The target is the tRNA-binding domain of the phenylalanine--tRNA ligase beta subunit from Mesoplasma florum.

Target sequence: SKLNTKLVIGHIEESDPIEGTKLKKTKTRIGENKYATILSTSRNIEEDKFAIVALPGAKLANGLELENREILGILSEGMFCGFNEIGLPNSVLTEDEQQDVYYIDSIYKNMDEMVGREIS

Starting nanobody, numbered sequentially along the chain: QLQLVESGGGLVQAGGSLRLSCTASGFTTGMGWFRQGPGKEREFVASIDWFSGSTYYADSVKGRFTISRDNAKNTLYLQMNSLKSEDTAVYYCAATLSPYPLNLRLRRSYDYWGKGTRVTVSS

Structure prediction before any mutation:
Amino acid sequence: SKLNTKLVIGHIEESDPIEGTKLKKTKTRIGENKYATILSTSRNIEEDKFAIVALPGAKLANGLELENREILGILSEGMFCGFNEIGLPNSVLTEDEQQDVYYIDSIYKNMDEMVGREIS
Amino acid sequence: QLQLVESGGGLVQAGGSLRLSCTASGFTTGMGWFRQGPGKEREFVASIDWFSGSTYYADSVKGRFTISRDNAKNTLYLQMNSLKSEDTAVYYCAATLSPYPLNLRLRRSYDYWGKGTRVTVSS
């Protein structure tokens, strides 16, 4: 069936480790003057990258339906998608690579203008 | 730092049963069991998503092992029945604090690891 349309392009503007954990806390732009705090343990979180962000209520290709979750007193308001979450072909990737954040190719010069657009 | 303490390992005859326990010092969002046999890499055994309660098993243990949890005690269990010599290994408890489901079959999904408990299955 068709994915829920709560997948948007997001821009990771800041990423800070949470001391004593493998979590990173990000400030991610998800629209015009709209930001989400997104927590992640992904090994390839990187500032100034454009990712596919699943917002609460999204139904992903792998059957997951997202809700906001509070971890260590911080409300996480989205998820960075990898290949499994967006349903892209991944037969040549290791299981670890399949779990990495999928970053959109930044050679598109209008990426800042694309932030917040739904992916369908 | 989150601490994980395993117990319940030991020597058992083939066909026998053991129950492993792993107590976490705090809240987790996913936990699992991995094992490392002699001369082998650490391999996935079983895992449970703490939010949903969904469980996952390696094919080699399906039908014989049961993973379960006690949320009030932050404790993960692995009931191992019909043990075989190939189940001999050091069993490791693993945990993650990820706010979202990860592929809980993968070692790299887990941030915290116990020191392991040894299980030896004699024939």

All structures and binding effects here are computed predictions, not experimental measurements.

## Candidate 1: Leu106Asn

Problem: Does Leu106Asn, in the nanobody's CDR3 loop, disrupt association with the target?

Solution: No, predicted association is essentially unaffected. Leu106 rests against target Glu95, while the polar asparagine finds no lasting partner. Elsewhere, binder Phe27 gains contact with target Ile71 and Leu72, binder Phe51 also reaches Ile71, and binder Asp111 leaves target Lys22. These shifts may offset one another. The starting sequence remains the working design.

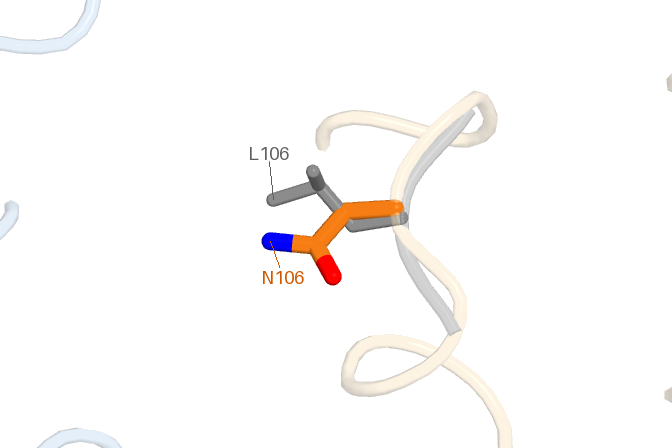
Leu106Asn with the old binder overlaid on the new pose, the old side chain gray and the new one orange; target residues, blue in close-ups, are too distant to appear here. The close-ups each come from a single predicted structure, whose polar contacts are dashed; the discussion ignores those that don't recur across predictions.

## Candidate 2: Leu106Tyr

Problem: How's binding affected by Leu106Tyr?

Solution: It isn't, really, in the prediction. The tyrosine gives up leucine's contact with target Glu95 and only grazes target Gln99. With both a small amide and a large ring tolerated, the Glu95 contact seems to count for little in this design. Leu106 stays.

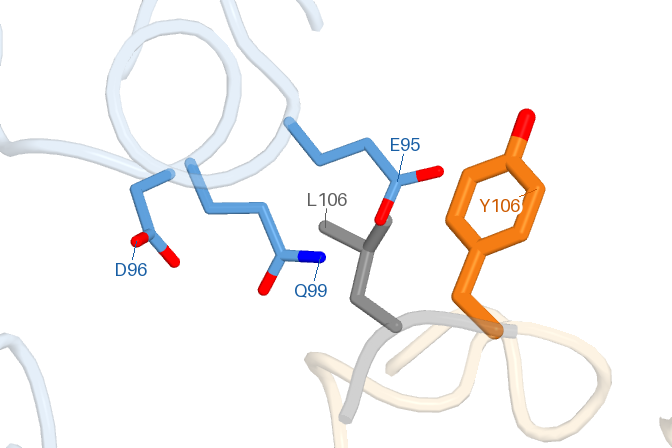
Leu106Tyr beside target Glu95, Asp96 and Gln99.

## Candidate 3: Leu102Val

Problem: Gain, loss or no change from Leu102Val, in the middle of CDR3?

Solution: No change in predicted binding. Leucine only brushes target Thr41 and Gln99, and the shorter valine holds no contact, though binder Phe27 picks up target Ile71. Trimming a side chain that was hardly engaged probably costs little. The swap is not kept.

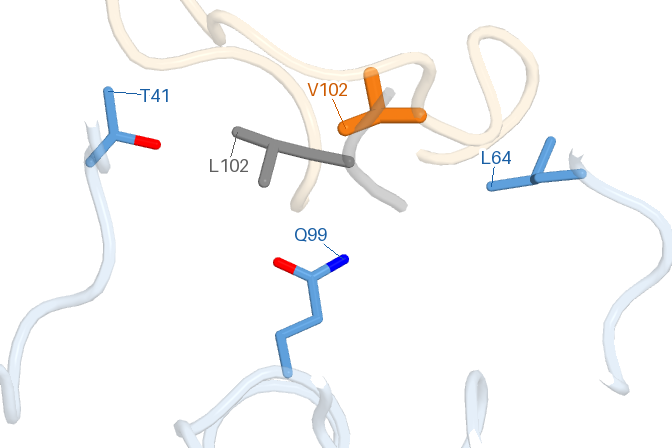
Leu102Val with target Thr41, Leu64 and Gln99.

## Candidate 4: Pro99Glu

Problem: What does Pro99Glu, also in CDR3, do to the interaction with the target?

Solution: It loosens the predicted interaction. Proline sits against target Leu23 and Leu39, a hydrophobic patch that would plausibly be a poor home for a charged carboxylate. The variant cannot be placed reliably on the target, so its new contacts are unknown. Pro99 stays.

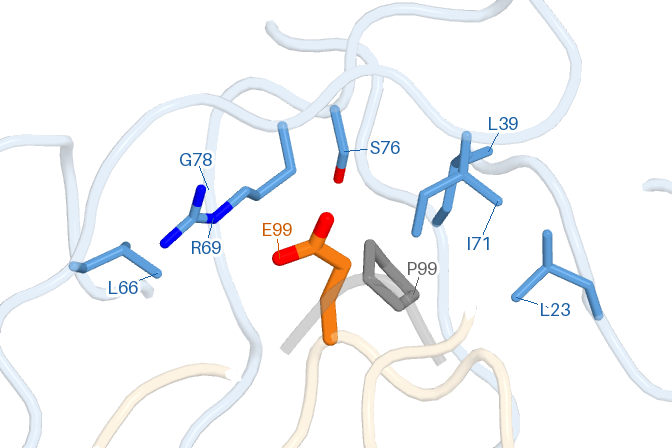
Pro99Glu among target residues including Leu23, Leu39, Arg69 and Ile71.

## Candidate 5: Ser109Ala

Problem: Would Ser109Ala, late in CDR3, make the nanobody bind better or worse than the working design?

Solution: Far better, by prediction. Serine and alanine both merely skim target Gln99, so the local contacts don't explain it. Elsewhere, binder Phe27 and Phe51 gain contact with target Ile71 and binder Ser98 with target Thr41, while binder Pro101 leaves target Leu64. Removing the hydroxyl may let the loop settle differently. Ser109Ala joins the working design.

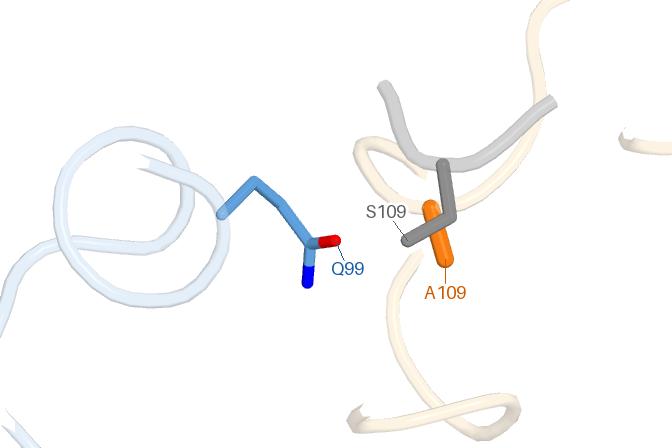
Ser109Ala next to target Gln99.

## Candidate 6: Phe51Arg

Problem: Does Phe51Arg, in CDR2, disrupt association with the target?

Solution: Yes, predicted association is severely disrupted. The phenyl ring lies against Arg69 and Ile71 on a target strand. Arginine would replace that nonpolar face with a positive charge next to another, a likely penalty, although the variant yields no trustworthy pose to confirm it. Phe51 is retained.

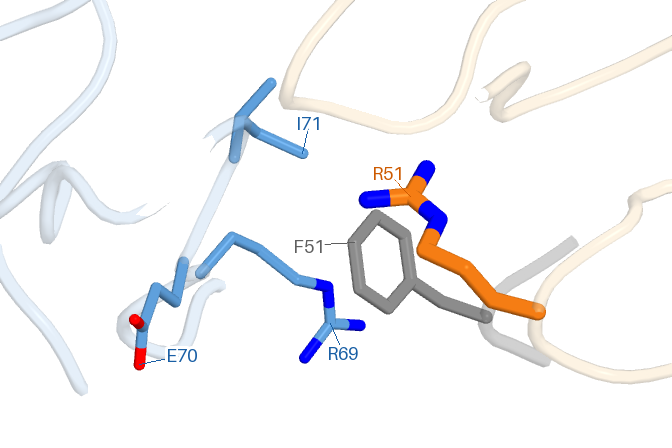
Phe51Arg with target Arg69, Glu70 and Ile71.

## Candidate 7: Leu102Arg

Problem: How's binding affected by Leu102Arg?

Solution: Positively, the model predicts. In the working design, Leu102 leans on target Met79. Arginine instead forms a salt bridge with target Glu85, hydrogen bonds to the backbone of target Phe80, and lies against Glu85 and Gln99, both in target helices. Its own backbone hydrogen bonds to Gln99, and binder Tyr100 gains contact with target Leu64.

Length and a charged tip probably let arginine use polar partners that neither leucine nor valine could. The working design now carries Leu102Arg/Ser109Ala.

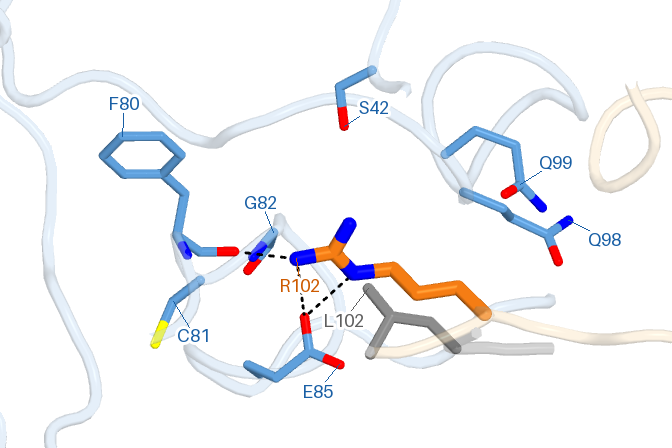
Leu102Arg among target residues including Phe80, Glu85 and Gln99.

## Candidate 8: Pro99Thr

Problem: Gain, loss or no change from Pro99Thr?

Solution: A large predicted loss. Pro99 now nestles against Leu39 and Ile71 on the target's strands, and its backbone hydrogen bonds to target Arg69. Threonine keeps that bond, rests on Arg69 and adds a hydrogen bond to the Leu39 backbone, but loses both hydrophobic contacts. The extra bond apparently cannot replace proline's fit, or perhaps its stiffening of the loop. The swap is dropped.

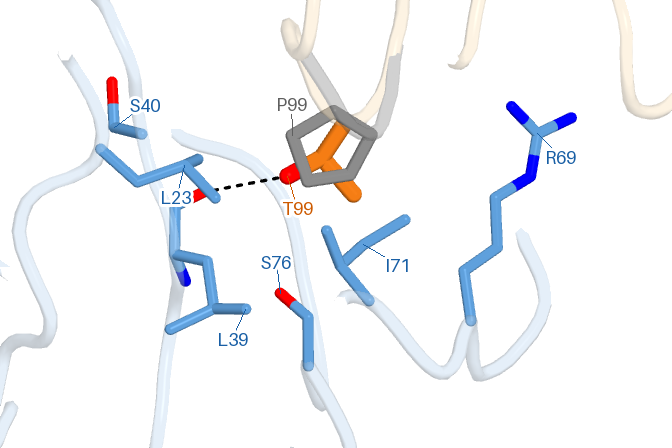
Pro99Thr with target residues including Leu39, Arg69 and Ile71.

## Candidate 9: Tyr100Glu

Problem: What does Tyr100Glu, one step further along CDR3, do to the interaction?

Solution: It loosens the modelled interaction sharply. Tyrosine spreads across target Leu64, Leu66, Arg69 and Met79 and hydrogen bonds to the backbone of target Glu67. Glutamate keeps Leu66 and Met79 and forms a salt bridge with Arg69, but loses Leu64 and Glu67, and binder Pro99 loses its backbone bond to Arg69. A new charge pair is evidently no guarantee of improvement. Tyr100 stays.

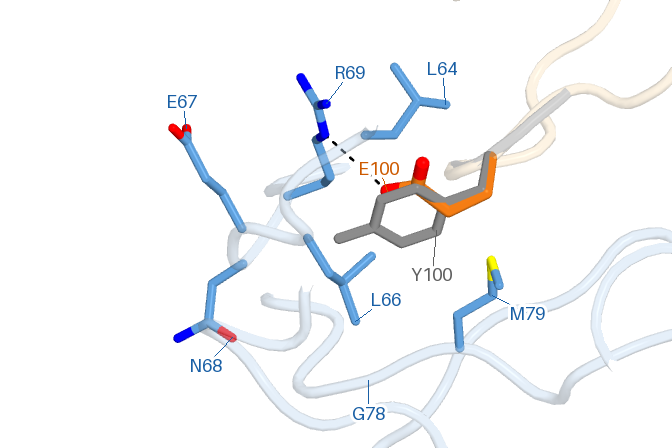
Tyr100Glu among target residues including Leu64, Leu66, Glu67, Arg69 and Met79.

## Candidate 10: Leu97Ile

Problem: Would the Leu97Ile variant, altered early in CDR3, bind better or worse than the working design?

Solution: Neither; predicted binding is about the same. Both isomers touch Leu23 in a target loop, and isoleucine also reaches target Thr21. Either hydrophobic shape seems adequate, and the added contact brings no clear benefit. Leu97 remains.

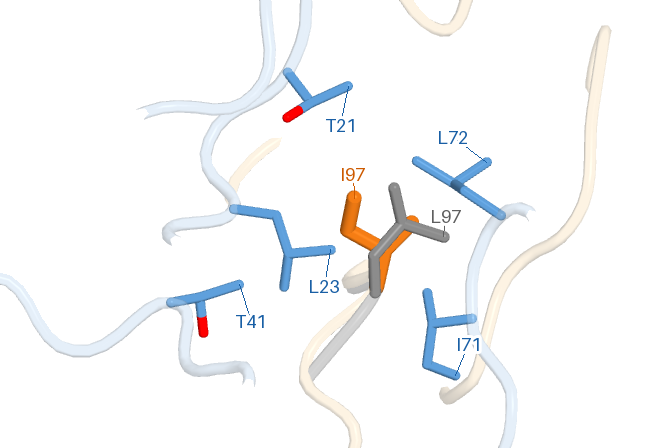
Leu97Ile near target residues including Thr21 and Leu23.

## Candidate 11: Ser98Asn

Problem: Does Ser98Asn, at the neighbouring position, disrupt association with the target?

Solution: No, modelled association holds. Asparagine preserves serine's contact with target Thr41 and adds a hydrogen bond to it. Meanwhile, binder Tyr100 slips off target Leu64 and binder Arg102 sits less snugly against target Glu85, which may cancel the benefit. The working design keeps Ser98.

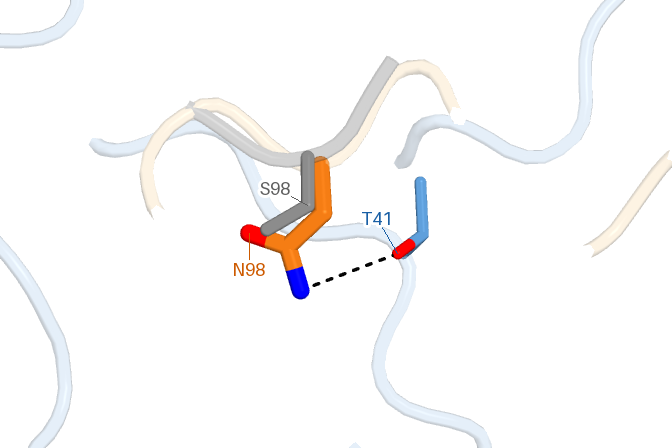
Ser98Asn beside target Thr41.

## Candidate 12: Leu106Ile

Problem: How's binding affected by Leu106Ile?

Solution: Hardly at all, as computed. Leucine now rests on target Glu95 and Gln98, and isoleucine does the same. Binder Arg108 gains contacts with target Arg43 and Gln99, to no evident effect. As with asparagine and tyrosine earlier, position 106 looks permissive. The swap is not carried forward.

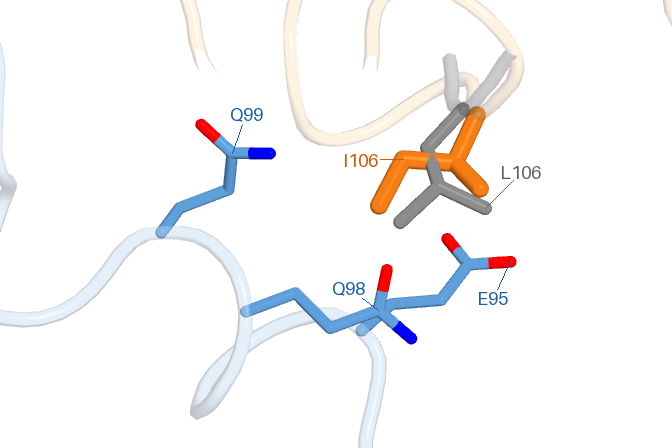
Leu106Ile with target Glu95, Gln98 and Gln99.

## Candidate 13: Asn103Asp

Problem: Gain, loss or no change from Asn103Asp, midway through CDR3?

Solution: A loss in predicted binding, and a large one. Asparagine hydrogen bonds to Gln98 on a target helix, whereas aspartate makes only glancing contact with target Gln99. Binder Arg102 also loses its backbone bond to Gln99, and binder Leu106 parts from Gln98.

The two side chains are nearly the same size, so chemistry is the likely cause. Aspartate lacks the amide's hydrogen bond donor and brings negative charge toward an already acidic stretch of the target. Asn103 stays.

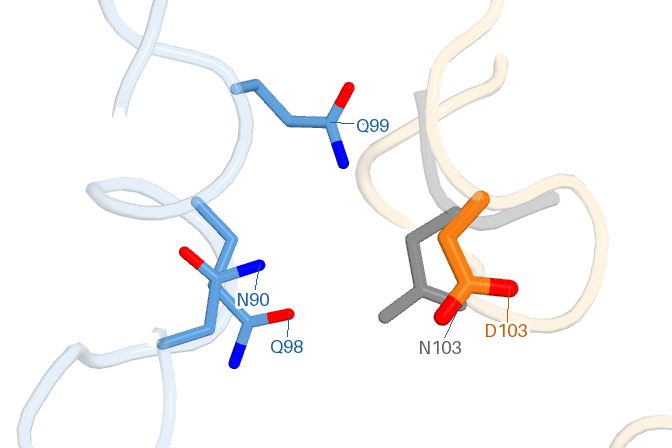
Asn103Asp with target Asn90, Gln98 and Gln99.

## Candidate 14: Pro99Glu in a new setting

Problem: What does Pro99Glu do to the interaction now that Leu102Arg/Ser109Ala is in place?

Solution: It greatly loosens the predicted interaction. Glutamate retains the backbone bond to target Arg69, lies against that residue and target Ser76, and hydrogen bonds to Ser76. Like threonine, though, it gives up proline's packing with target Leu39 and Ile71. That shared pattern suggests the compact nonpolar ring matters more than added polar contacts. Pro99 is kept.

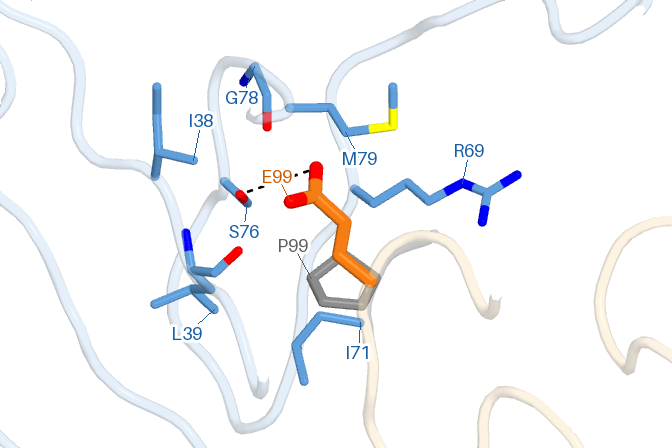
Pro99Glu among target residues including Leu39, Arg69, Ile71 and Ser76.

## Candidate 15: Tyr100Asp

Problem: Would the Tyr100Asp variant bind better or worse than the working design?

Solution: Neither; it is predicted to bind about as well. Of tyrosine's partners, aspartate keeps only target Met79. Binder Leu97 and Arg102 lose their packing with target Leu23 and Glu85 respectively, and binder Pro99 loses its bond to target Arg69. In exchange, binder Asp49 forms a salt bridge with Arg69, while binder Thr29 meets target Ile71 and binder Phe51 meets target Glu70.

These new CDR1 and CDR2 contacts, absent with glutamate, may compensate. Neither losing the ring nor adding negative charge can therefore fully explain the Tyr100Glu result. The working design keeps Tyr100.

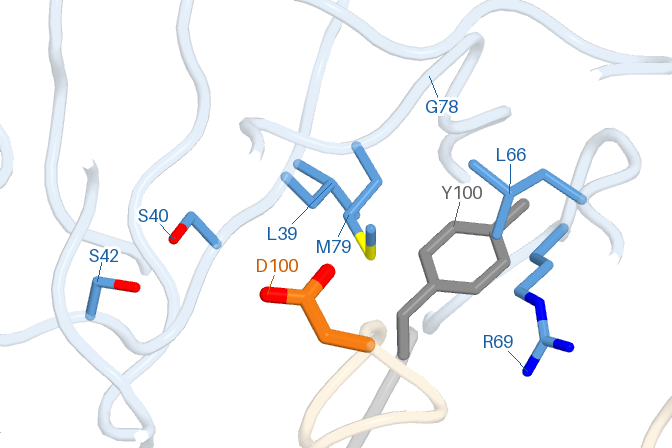
Tyr100Asp with target residues including Leu66, Arg69 and Met79.

## Candidate 16: Arg108Lys

Problem: Does Arg108Lys, late in CDR3, disrupt association with the target?

Solution: No, association is expected to be much the same. Both side chains lie against target Glu95 and Asp96 and form a salt bridge with Asp96. Lysine avoids arginine's close approach to the positive target Arg43, but binder Arg102 loses its packing with target Glu85. Either positive residue seems to serve, and Arg108 stays.

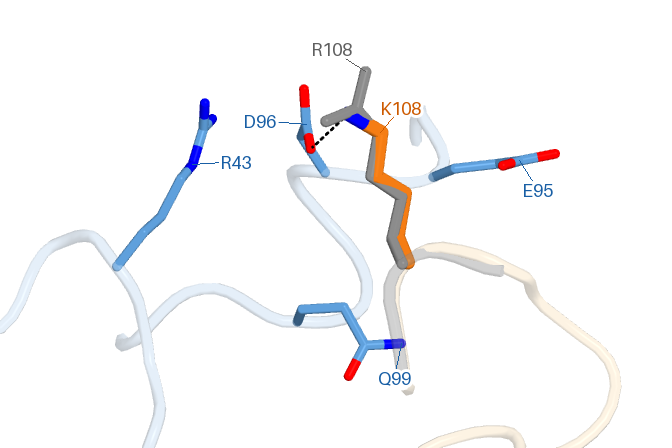
Arg108Lys with target Arg43, Glu95, Asp96 and Gln99.

## What this target wants

The best design is Leu102Arg/Ser109Ala, from candidate 7. It is predicted to bind far better than the starting nanobody, and its interface is modelled with confidence.

Final sequence: QLQLVESGGGLVQAGGSLRLSCTASGFTTGMGWFRQGPGKEREFVASIDWFSGSTYYADSVKGRFTISRDNAKNTLYLQMNSLKSEDTAVYYCAATLSPYPRNLRLRRAYDYWGKGTRVTVSS

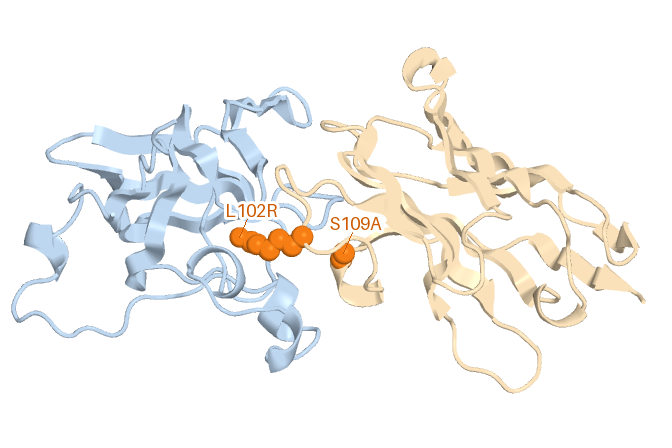
The whole final complex, with the target pale blue, the binder pale orange and the Leu102Arg/Ser109Ala side chains as orange spheres.

The predictions favor a CDR3 that spans two kinds of surface. On the target's largely hydrophobic strands, they favor proline at binder position 99, against Leu39 and Ile71, supported by CDR2's Phe51 against target Arg69. Binder Tyr100 covers the patch around target Leu66 and Met79, though aspartate can match it with a rearranged set of contacts.

On the polar, helical side, they favor arginine at 102 to reach target Glu85 and a neutral amide at 103 to bond with target Gln98. Either arginine or lysine at 108 pairs with target Asp96. Alanine is strongly preferred to serine at 109, probably for an indirect reason. Positions 97, 98 and 106 tolerate the swaps tried without gaining from them.

The swaps to avoid are threonine or glutamate at 99, glutamate at 100, aspartate at 103 and arginine at 51. Several of these add a hydrogen bond or salt bridge and still weaken predicted binding, so weigh each new contact against what it displaces.